# Notebook: nanobody variants against a HicA-like toxin from Pipefishvirus

## The starting design

The target was a HicA-like toxin from Pipefishvirus; HicA toxins are typically small RNA-cutting proteins. The binder was a nanobody, a single antibody domain that usually makes contact through three variable loops, CDR1, CDR2 and CDR3. Every pose described here was modelled, and each substitution was judged by how a structure prediction model rated the resulting interface, not by experiment.

Target: MSRRRGMSKECQDLIAMAENAGATVEKSKRNGHYKVYVEGRMIAVIASSASDWRSVKNTIANLRRGGLDI

Starting design: QVQLVESGGGLVQAGGSLRLSCAASGSVSRILNMGWYRQAPGKQRELVAAIMKEIMTKYADSVKGRFTLSRDNAKNTVYLQMNSLKPEDTAVYYCNVFLFTDYWGQGTQVTVSS

Backbone model:
């Protein structure tokens, strides 16, 4: 499946980082966001259009607060 | 808890090159996200280049193709190779580490004369 199907490169990279660190990522059907889960607990949301650096940093901080080693 | 030491700034003529270095000290396992920002007089500090966990590298549009960010993980050091420098690149360049918040170096002046 192509990583660039309607989402930014930054979003694709964030999803990959989360999955590589052991999270499960689920696309929301309603708004094009991606929900990130660890052991059934949602720890973060990644916007499909995330591309500005401040948004990327905030998402990484949230993923880290949720326990991912990133 | 993170200390950053920048070097490599200076005065250069337009079209020239400089290489900035930033060595980070502290817990190595926690220093995954490093980069460079710059601030010119009267302007806001702006992202120049950053790398996150070696998966994501981001450049400001104004420097793409001219600047290259690289990282030496063994030395916990990032380098910014700046080529084809323009007077508009004149600024104080700050090394950055991002954890839950930003850590900043003291800044190094880059001056590009026409």

Numbering runs sequentially along each chain, not by an antibody scheme. The starting design carried a mostly hydrophobic CDR3 (V97, F98, L99, F100) and a CDR2 that mixed hydrophobic and charged residues. The model could not place it on the target with confidence, so none of its contacts could be read. It served as the first parent.

## F98P

The first variant changed one residue in the middle of CDR3, replacing the aromatic F98 with proline. What F98 touched in the parent was unknown, since the parent had no reliable pose.

The substitution was disfavored by the calculation, and the parent was kept. P98 had no dependable placement either, so contacts could not explain the result. Proline does lack the large aromatic surface of phenylalanine, which may have counted against it.

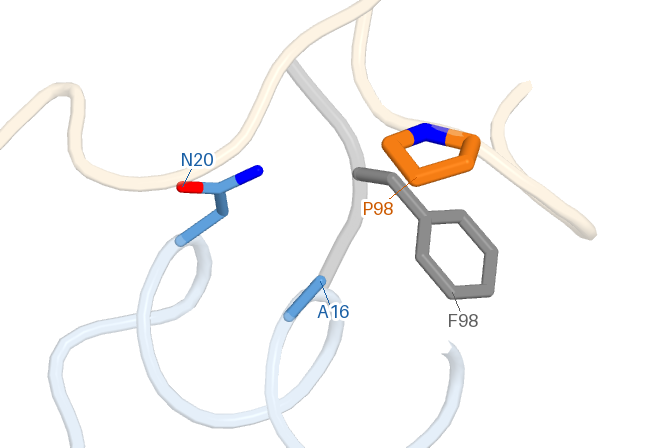
Close-up of F98P, with the old binder laid onto the new pose: old side chain gray, new one orange, target residues A16 and N20 blue. Only one of the repeated predictions is pictured each time, with dashes for its possible hydrogen bonds; the text counts only contacts that most of the models share.

## F100T

Two positions along CDR3, F100 became threonine, a smaller and more polar residue. The parent again offered no trustworthy contacts for the old side chain.

Predicted binding was essentially unchanged, and the parent stayed in place. T100 only grazed the target's R64. A small side chain probably had little surface to offer there.

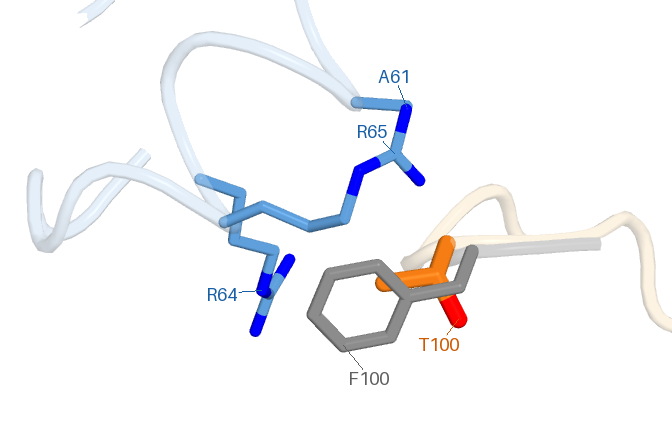
Close-up of F100T with target residues A61, R64 and R65.

## L32I, L99T and F100L

This variant combined three substitutions: L32I in CDR1, and L99T and F100L in CDR3. None of the old residues had contacts that could be read.

The modelled interface improved greatly, and all three substitutions were carried forward into a new parent. I32 now lay against the target's I60 and R64, L100 covered A61, and the backbone of T99 formed a hydrogen bond with R64. Hydrophobic side chains at 32 and 100 plausibly suited the surface around I60 and A61, but the three changes arrived together and their shares cannot be separated.

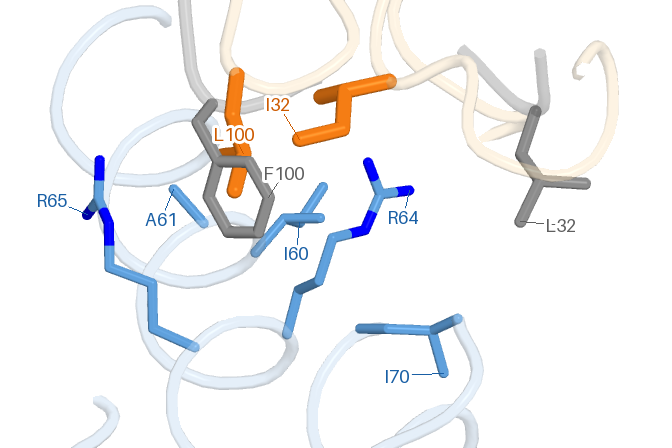
Close-up of F100L and L32I with target residues I60, A61, R64, R65 and I70.

## S29M, I55A and K58G

The new parent had a readable interface. In CDR1, S29 lightly brushed the target's I70. In CDR2, I55 was in contact with E10, D13, L14, M17 and V56, while K58 lay along W53. The variant changed them to methionine, alanine and glycine.

The combination was predicted to be very harmful, and the parent was retained. The model no longer gave a reliable pose, so no new contacts could be assigned. Alanine and glycine are probably too small to replace the surface that I55 and K58 had supplied, though the test did not separate them from S29M.

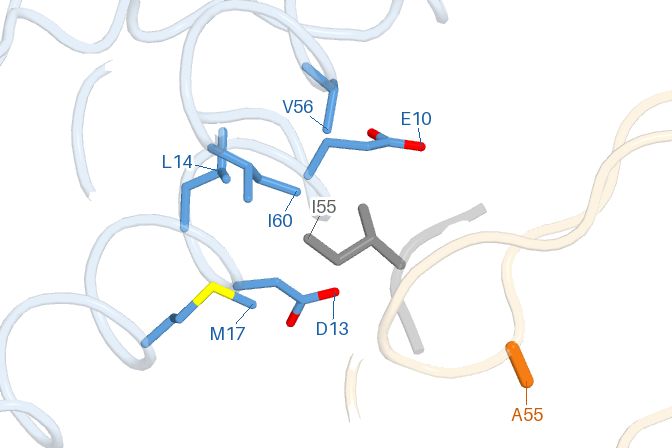
Close-up of I55A, with the variant laid onto the earlier design's pose, and target residues E10, D13, L14, M17, V56 and I60.

## S29D, K53T and I55M

S29 and I55 were changed again, this time to aspartate and methionine, alongside K53T in CDR2. K53 touched the target's M17 and I60, and its side chain hydrogen-bonded to the backbone of I70, despite sitting near the like-charged R64. The other two had the contacts just described.

The modelled interface deteriorated sharply, and the parent stood. The binder's placement became uncertain, leaving nothing firm to compare. Threonine is shorter than lysine and may not have replaced K53's contacts, but the blame cannot be assigned to one substitution.

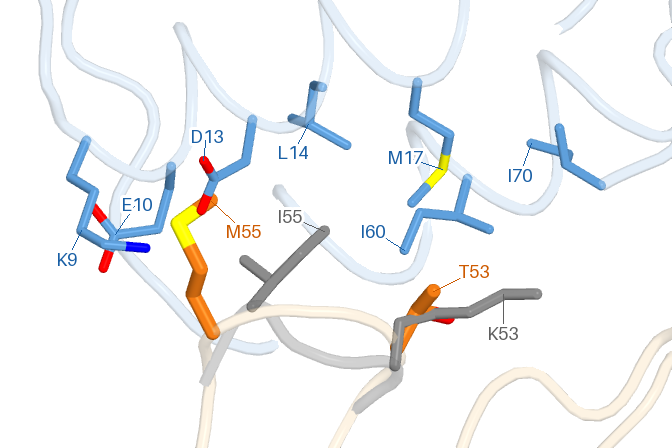
Close-up of I55M and K53T, with the variant laid onto the earlier design's pose, and target residues K9, E10, D13, L14, M17, I60 and I70.

## R30S, N33A and A50V

Two of these substitutions were in CDR1 and one in CDR2. R30 hydrogen-bonded to the target's R64 through its backbone and lay against that residue despite their matching charges; it also formed a salt bridge with D69. N33 and A50 both touched W53.

The calculation favored this variant, and its three substitutions joined the parent. S30 kept the backbone hydrogen bond but gave up the salt bridge, A33 had no steady contact, and V50 still met W53. Elsewhere, I32 and F98 gained contact with A61, and the binder's framework residue L47 gained W53, while M52 lost I60. Removing a positive charge beside R64 may have outweighed losing the salt bridge, although the group was not dissected.

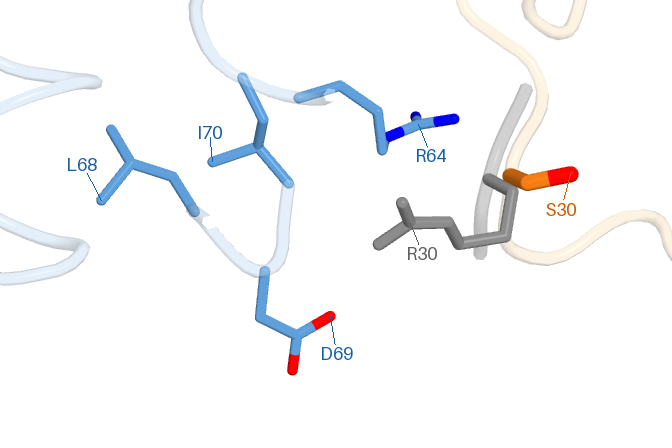
Close-up of R30S with target residues R64, L68, D69 and I70.

## S29Y

Here a single CDR1 residue changed, from a small serine to a large aromatic tyrosine. In the updated parent, S29 had no steady contact with the target.

Predicted binding was strongly reduced, so S29 remained. Y29 also made no steady contact, and the differences lay elsewhere: A33 gained W53, I32 lost A61, and M52 exchanged W53 and V56 for M17 and I60. These mixed changes do not clearly explain so large a loss; the added bulk may have disturbed the loop.

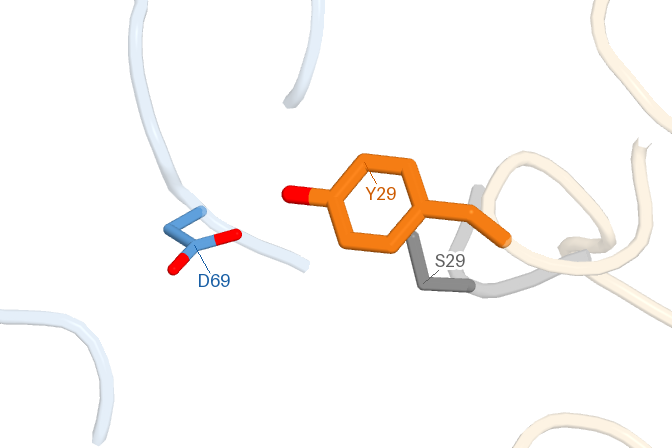
Close-up of S29Y with target residue D69.

## S30T, F98L and L100M

This variant altered CDR1 once and CDR3 twice. S30 held its backbone hydrogen bond to the target's R64, F98 lay against K57 and A61, and L100 covered A61, R64 and R65.

The set was heavily disfavored by the calculation, and the parent carried on unchanged. With no dependable pose, the fate of those contacts was unknown. Leucine keeps the hydrophobic character of F98 but not its aromatic ring, a possible cost that this grouped test could not isolate.

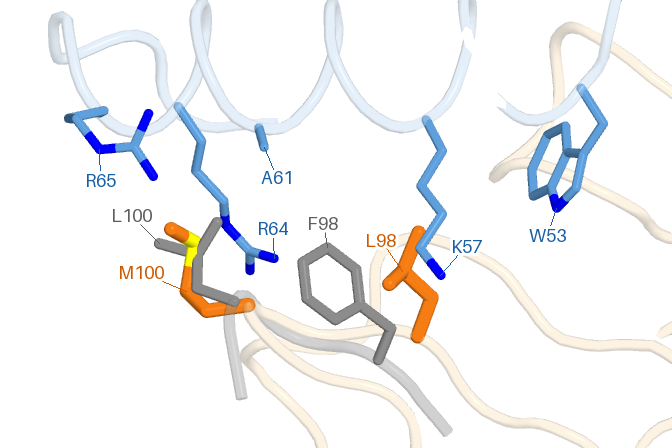
Close-up of L100M and F98L with target residues W53, K57, A61, R64 and R65.

## S30N, M52W and K58R

S30 was changed once more, together with M52 and K58 in CDR2. S30 still offered its backbone hydrogen bond to R64. M52 contacted the target's W53, V56 and K57, and K58 lay along W53.

The modelled interface became much worse, and none of the substitutions was kept. The model lost its confident placement of the binder. Tryptophan is far bulkier than methionine and may have fitted poorly at 52, but the other two changes could have contributed.

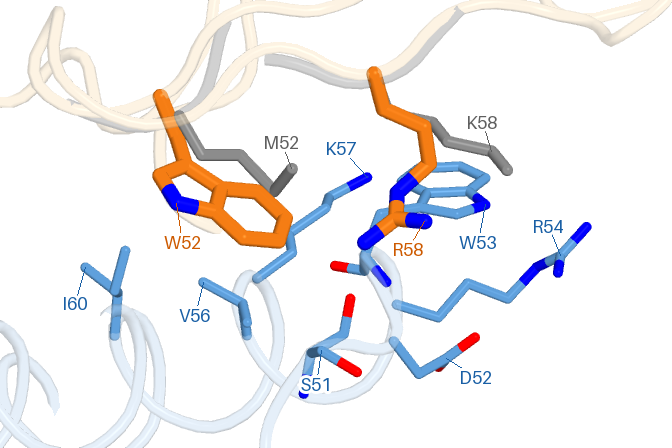
Close-up of M52W and K58R, with the variant laid onto the earlier design's pose, and target residues S51, D52, W53, R54, V56, K57 and I60.

## I32M, M56A and F98M

One hydrophobic residue was replaced in each variable loop. I32 touched the target's I60, A61 and R64; M56 touched E10, W53 and V56; F98 touched K57 and A61.

This variant was predicted to be severely harmful, and the parent held. No trustworthy pose emerged from which to read new contacts. At 56, alanine offers much less hydrophobic surface than methionine, which could explain part of the loss.

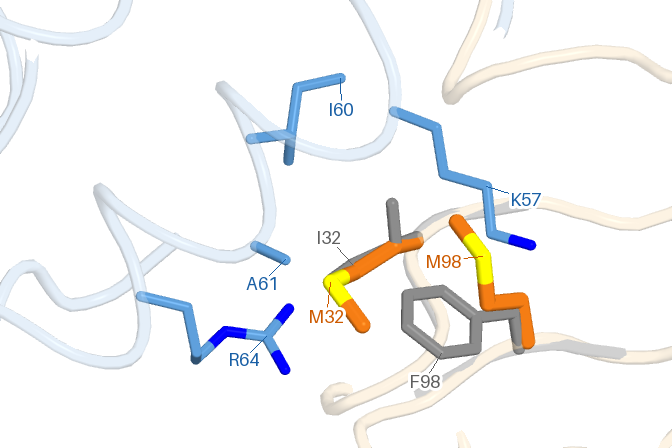
Close-up of I32M and F98M, with the variant laid onto the earlier design's pose, and target residues K57, I60, A61 and R64.

## S30W, I32Y and M56K

The same two hydrophobic positions, 32 and 56, were tested with tyrosine and lysine, along with tryptophan at 30. The parent's contacts were as before: S30 to R64 through the backbone, I32 to I60, A61 and R64, and M56 to E10, W53 and V56.

Predicted binding fell steeply, and the parent remained. The new side chains could not be placed reliably. Lysine puts a charge where M56 had offered a hydrophobic surface to W53 and V56, a likely mismatch, though not one tested alone.

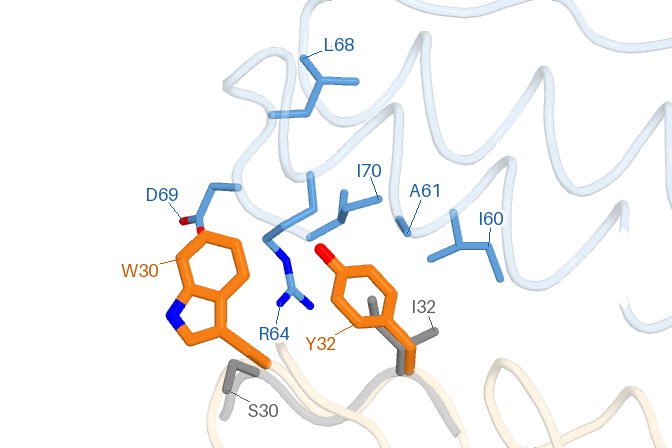
Close-up of I32Y and S30W, with the variant laid onto the earlier design's pose, and target residues I60, A61, R64, L68, D69 and I70.

## I32A, M52F and K58M

I32 was shortened to alanine, M52 became phenylalanine, and K58 lost its charge to methionine. The old residues met I60, A61 and R64; W53, V56 and K57; and W53, respectively.

The calculation disfavored the variant, and the parent was retained. This time the pose was readable but shifted. A32 only skimmed R64, F52 reached M17, W53 and I60, and M58 gained a broad contact with E10, S51, D52, W53 and V56. M56 also reached L14, while A33 and F98 reached W53. Against these gains, S30 lost its backbone hydrogen bond to R64, and K53 lost M17 and moved away from R64. Alanine's small size probably explains the weakened contact at 32.

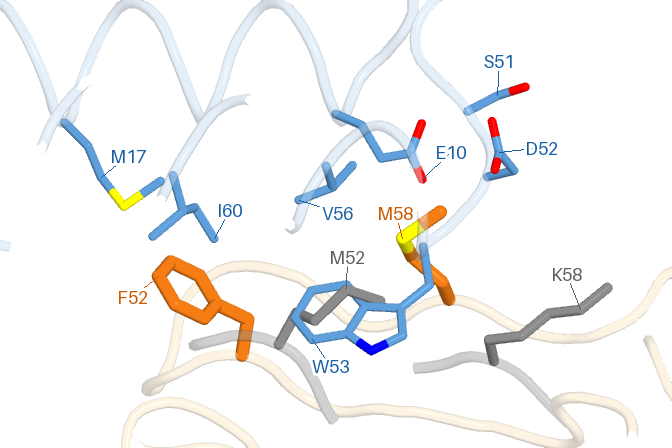
Close-up of M52F and K58M with target residues E10, M17, S51, D52, W53, V56 and I60.

## M52Q, E54D and L100F

In CDR2, M52 became the polar glutamine and E54 became aspartate, one carbon shorter; in CDR3, L100 became phenylalanine. M52 covered W53, V56 and K57, E54 made only a glancing contact with the target's D13, and L100 covered A61, R64 and R65.

The result was a large predicted loss, and the parent was kept. The binder adopted a different pose. Q52 hydrogen-bonded to the backbone of S51 and W53 and touched D52 and W53, D54 had no steady contact, and F100 moved to D13, L14, M17, V56 and I60. Many contacts were therefore available in the new pose, and they do not explain why it was rated so poorly.

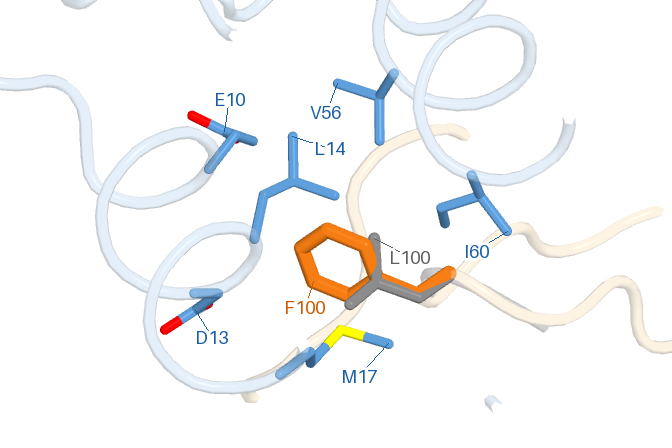
Close-up of L100F, with the old binder laid onto the new pose, and target residues E10, D13, L14, M17, V56 and I60.

## K53R, F98L and T99F

K53R preserved a positive charge in CDR2, while F98L and T99F changed neighboring CDR3 residues. K53 touched M17 and I60, bonded to the backbone of I70 and sat near R64; F98 met K57 and A61; T99 hydrogen-bonded to R64 through its backbone.

The variant was strongly disfavored, leaving the parent untouched. Its pose could not be trusted. Phenylalanine is much larger than threonine and may have crowded position 99, but the contacts cannot settle which change mattered.

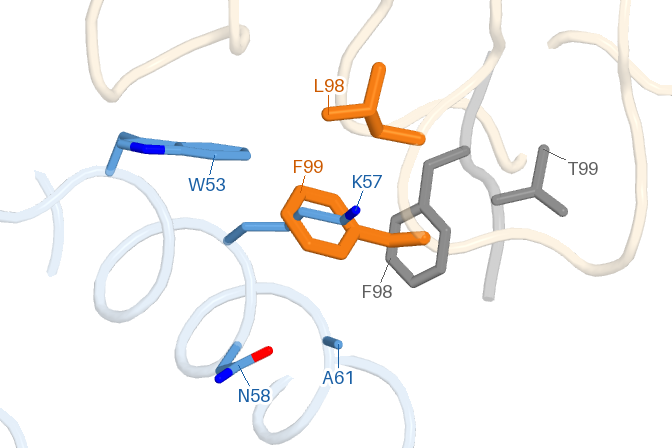
Close-up of T99F and F98L, with the variant laid onto the earlier design's pose, and target residues W53, K57, N58 and A61.

## M52T, I55G and T99D

Two hydrophobic CDR2 residues were cut down, and T99 in CDR3 gained a negative charge. M52 covered W53, V56 and K57; I55 covered E10, D13, L14, M17 and V56; T99 supplied its backbone hydrogen bond to R64.

The modelled interface deteriorated badly, and the parent was not replaced. A confident pose was again missing. Glycine has no side chain to cover the target's L14, M17 and V56, a probable weakness, though all three substitutions came together.

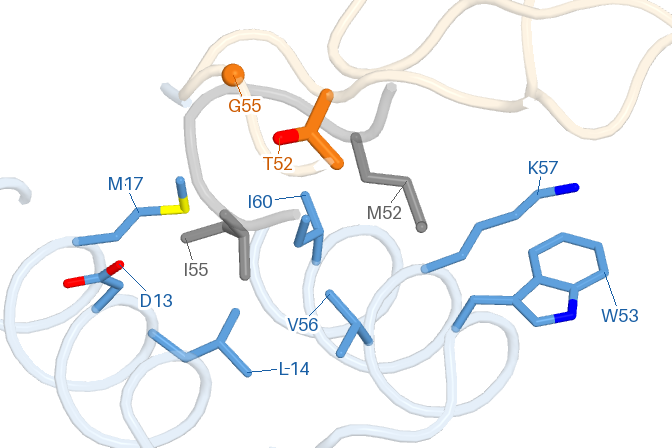
Close-up of I55G and M52T, with the variant laid onto the earlier design's pose, and target residues D13, L14, M17, W53, V56, K57 and I60.

## M52I

This variant changed M52 alone, to isoleucine, another hydrophobic residue. M52 lay against the target's W53, V56 and K57.

The substitution was predicted to be helpful, and I52 entered the parent. It kept all three contacts, while nearby A33 gained one with K57. Isoleucine retained the hydrophobic character that suits W53 and V56, but the nearly identical contacts do not fully explain the improvement.

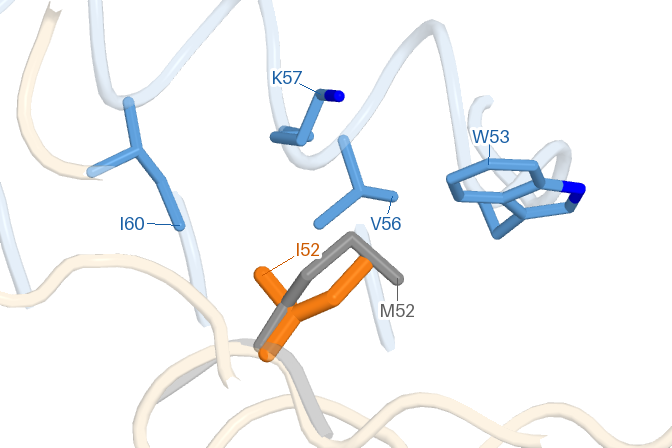
Close-up of M52I with target residues W53, V56, K57 and I60.

## I52T, E54D and I55L

Three CDR2 positions changed together. I52 touched W53, V56 and K57, E54 had no steady contact, and I55 touched the target's E10, D13, M17 and V56.

The calculation rated this variant far below the parent, which was kept. The binder's position could no longer be assigned with confidence. Threonine is more polar than isoleucine and may have suited W53 and V56 less well, but I55L and E54D were not tested separately.

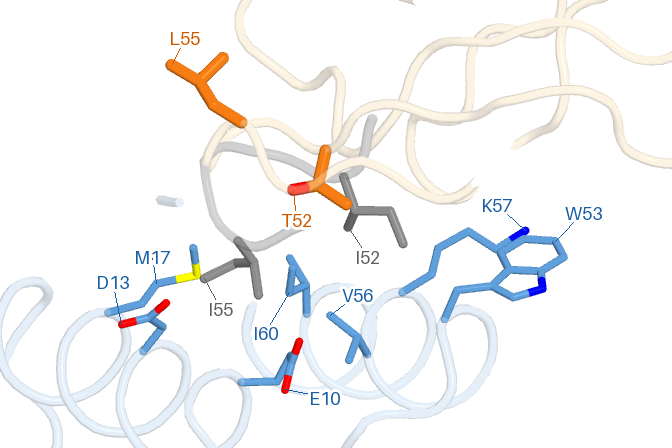
Close-up of I55L and I52T, with the variant laid onto the earlier design's pose, and target residues E10, D13, M17, W53, V56, K57 and I60.

## The best design and what this target wants

The best design overall was the parent that took in M52I, carrying R30S, L32I, N33A, A50V, M52I, L99T and F100L. Its modelled interface was confident and rated far better than that of the starting design.

Best design: QVQLVESGGGLVQAGGSLRLSCAASGSVSSIIAMGWYRQAPGKQRELVAVIIKEIMTKYADSVKGRFTLSRDNAKNTVYLQMNSLKPEDTAVYYCNVFTLTDYWGQGTQVTVSS

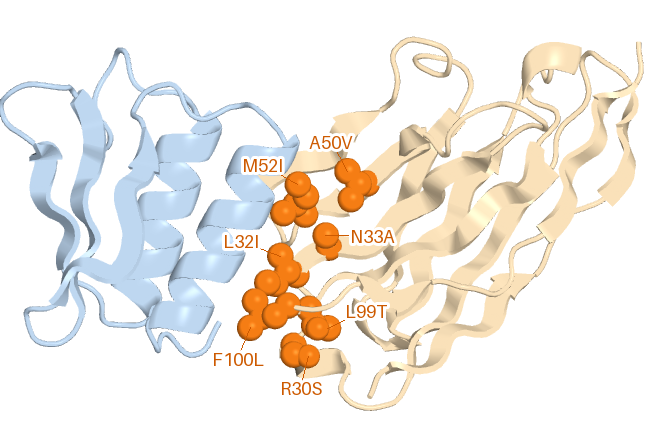
The whole final complex, with the target pale blue, the binder pale orange, and side chains that differ from the start shown as orange spheres.

The predictions favor a mainly hydrophobic binder surface, set against the target's M17, W53, V56, I60 and A61. In CDR2, I52, I55 and M56 carry much of it, with V50 adding contact to W53. The clearest evidence is at 52, where isoleucine alone improved on methionine; variants with tryptophan, phenylalanine, glutamine or threonine there all fared worse, but always alongside other changes. I55 and M56 are best left alone on present evidence, since every variant that altered either one lost heavily, again in combination.

K53 and K58 also appear worth keeping. K53 reaches the backbone of I70 as well as M17 and I60, and K58 lies along W53. No variant that replaced them did better, though neither was tested singly.

In CDR1, the predictions favor isoleucine at 32 and small residues at 29, 30 and 33. Tyrosine at 29 was harmful by itself. Serine at 30 keeps a backbone hydrogen bond to R64 without adding another positive charge beside it, although its benefit was never separated from N33A and A50V.

In CDR3, F98 and L100 supply hydrophobic contact around A61, and T99 offers a backbone hydrogen bond to R64. Proline at 98 was unfavorable alone, but in a parent without a reliable pose; leucine and methionine there were tested only in losing groups. What to avoid, then, is shrinking the hydrophobic residues, placing charge or excess bulk among them, and enlarging position 29. Where substitutions were grouped, these remain cautious predictions, best checked one change at a time.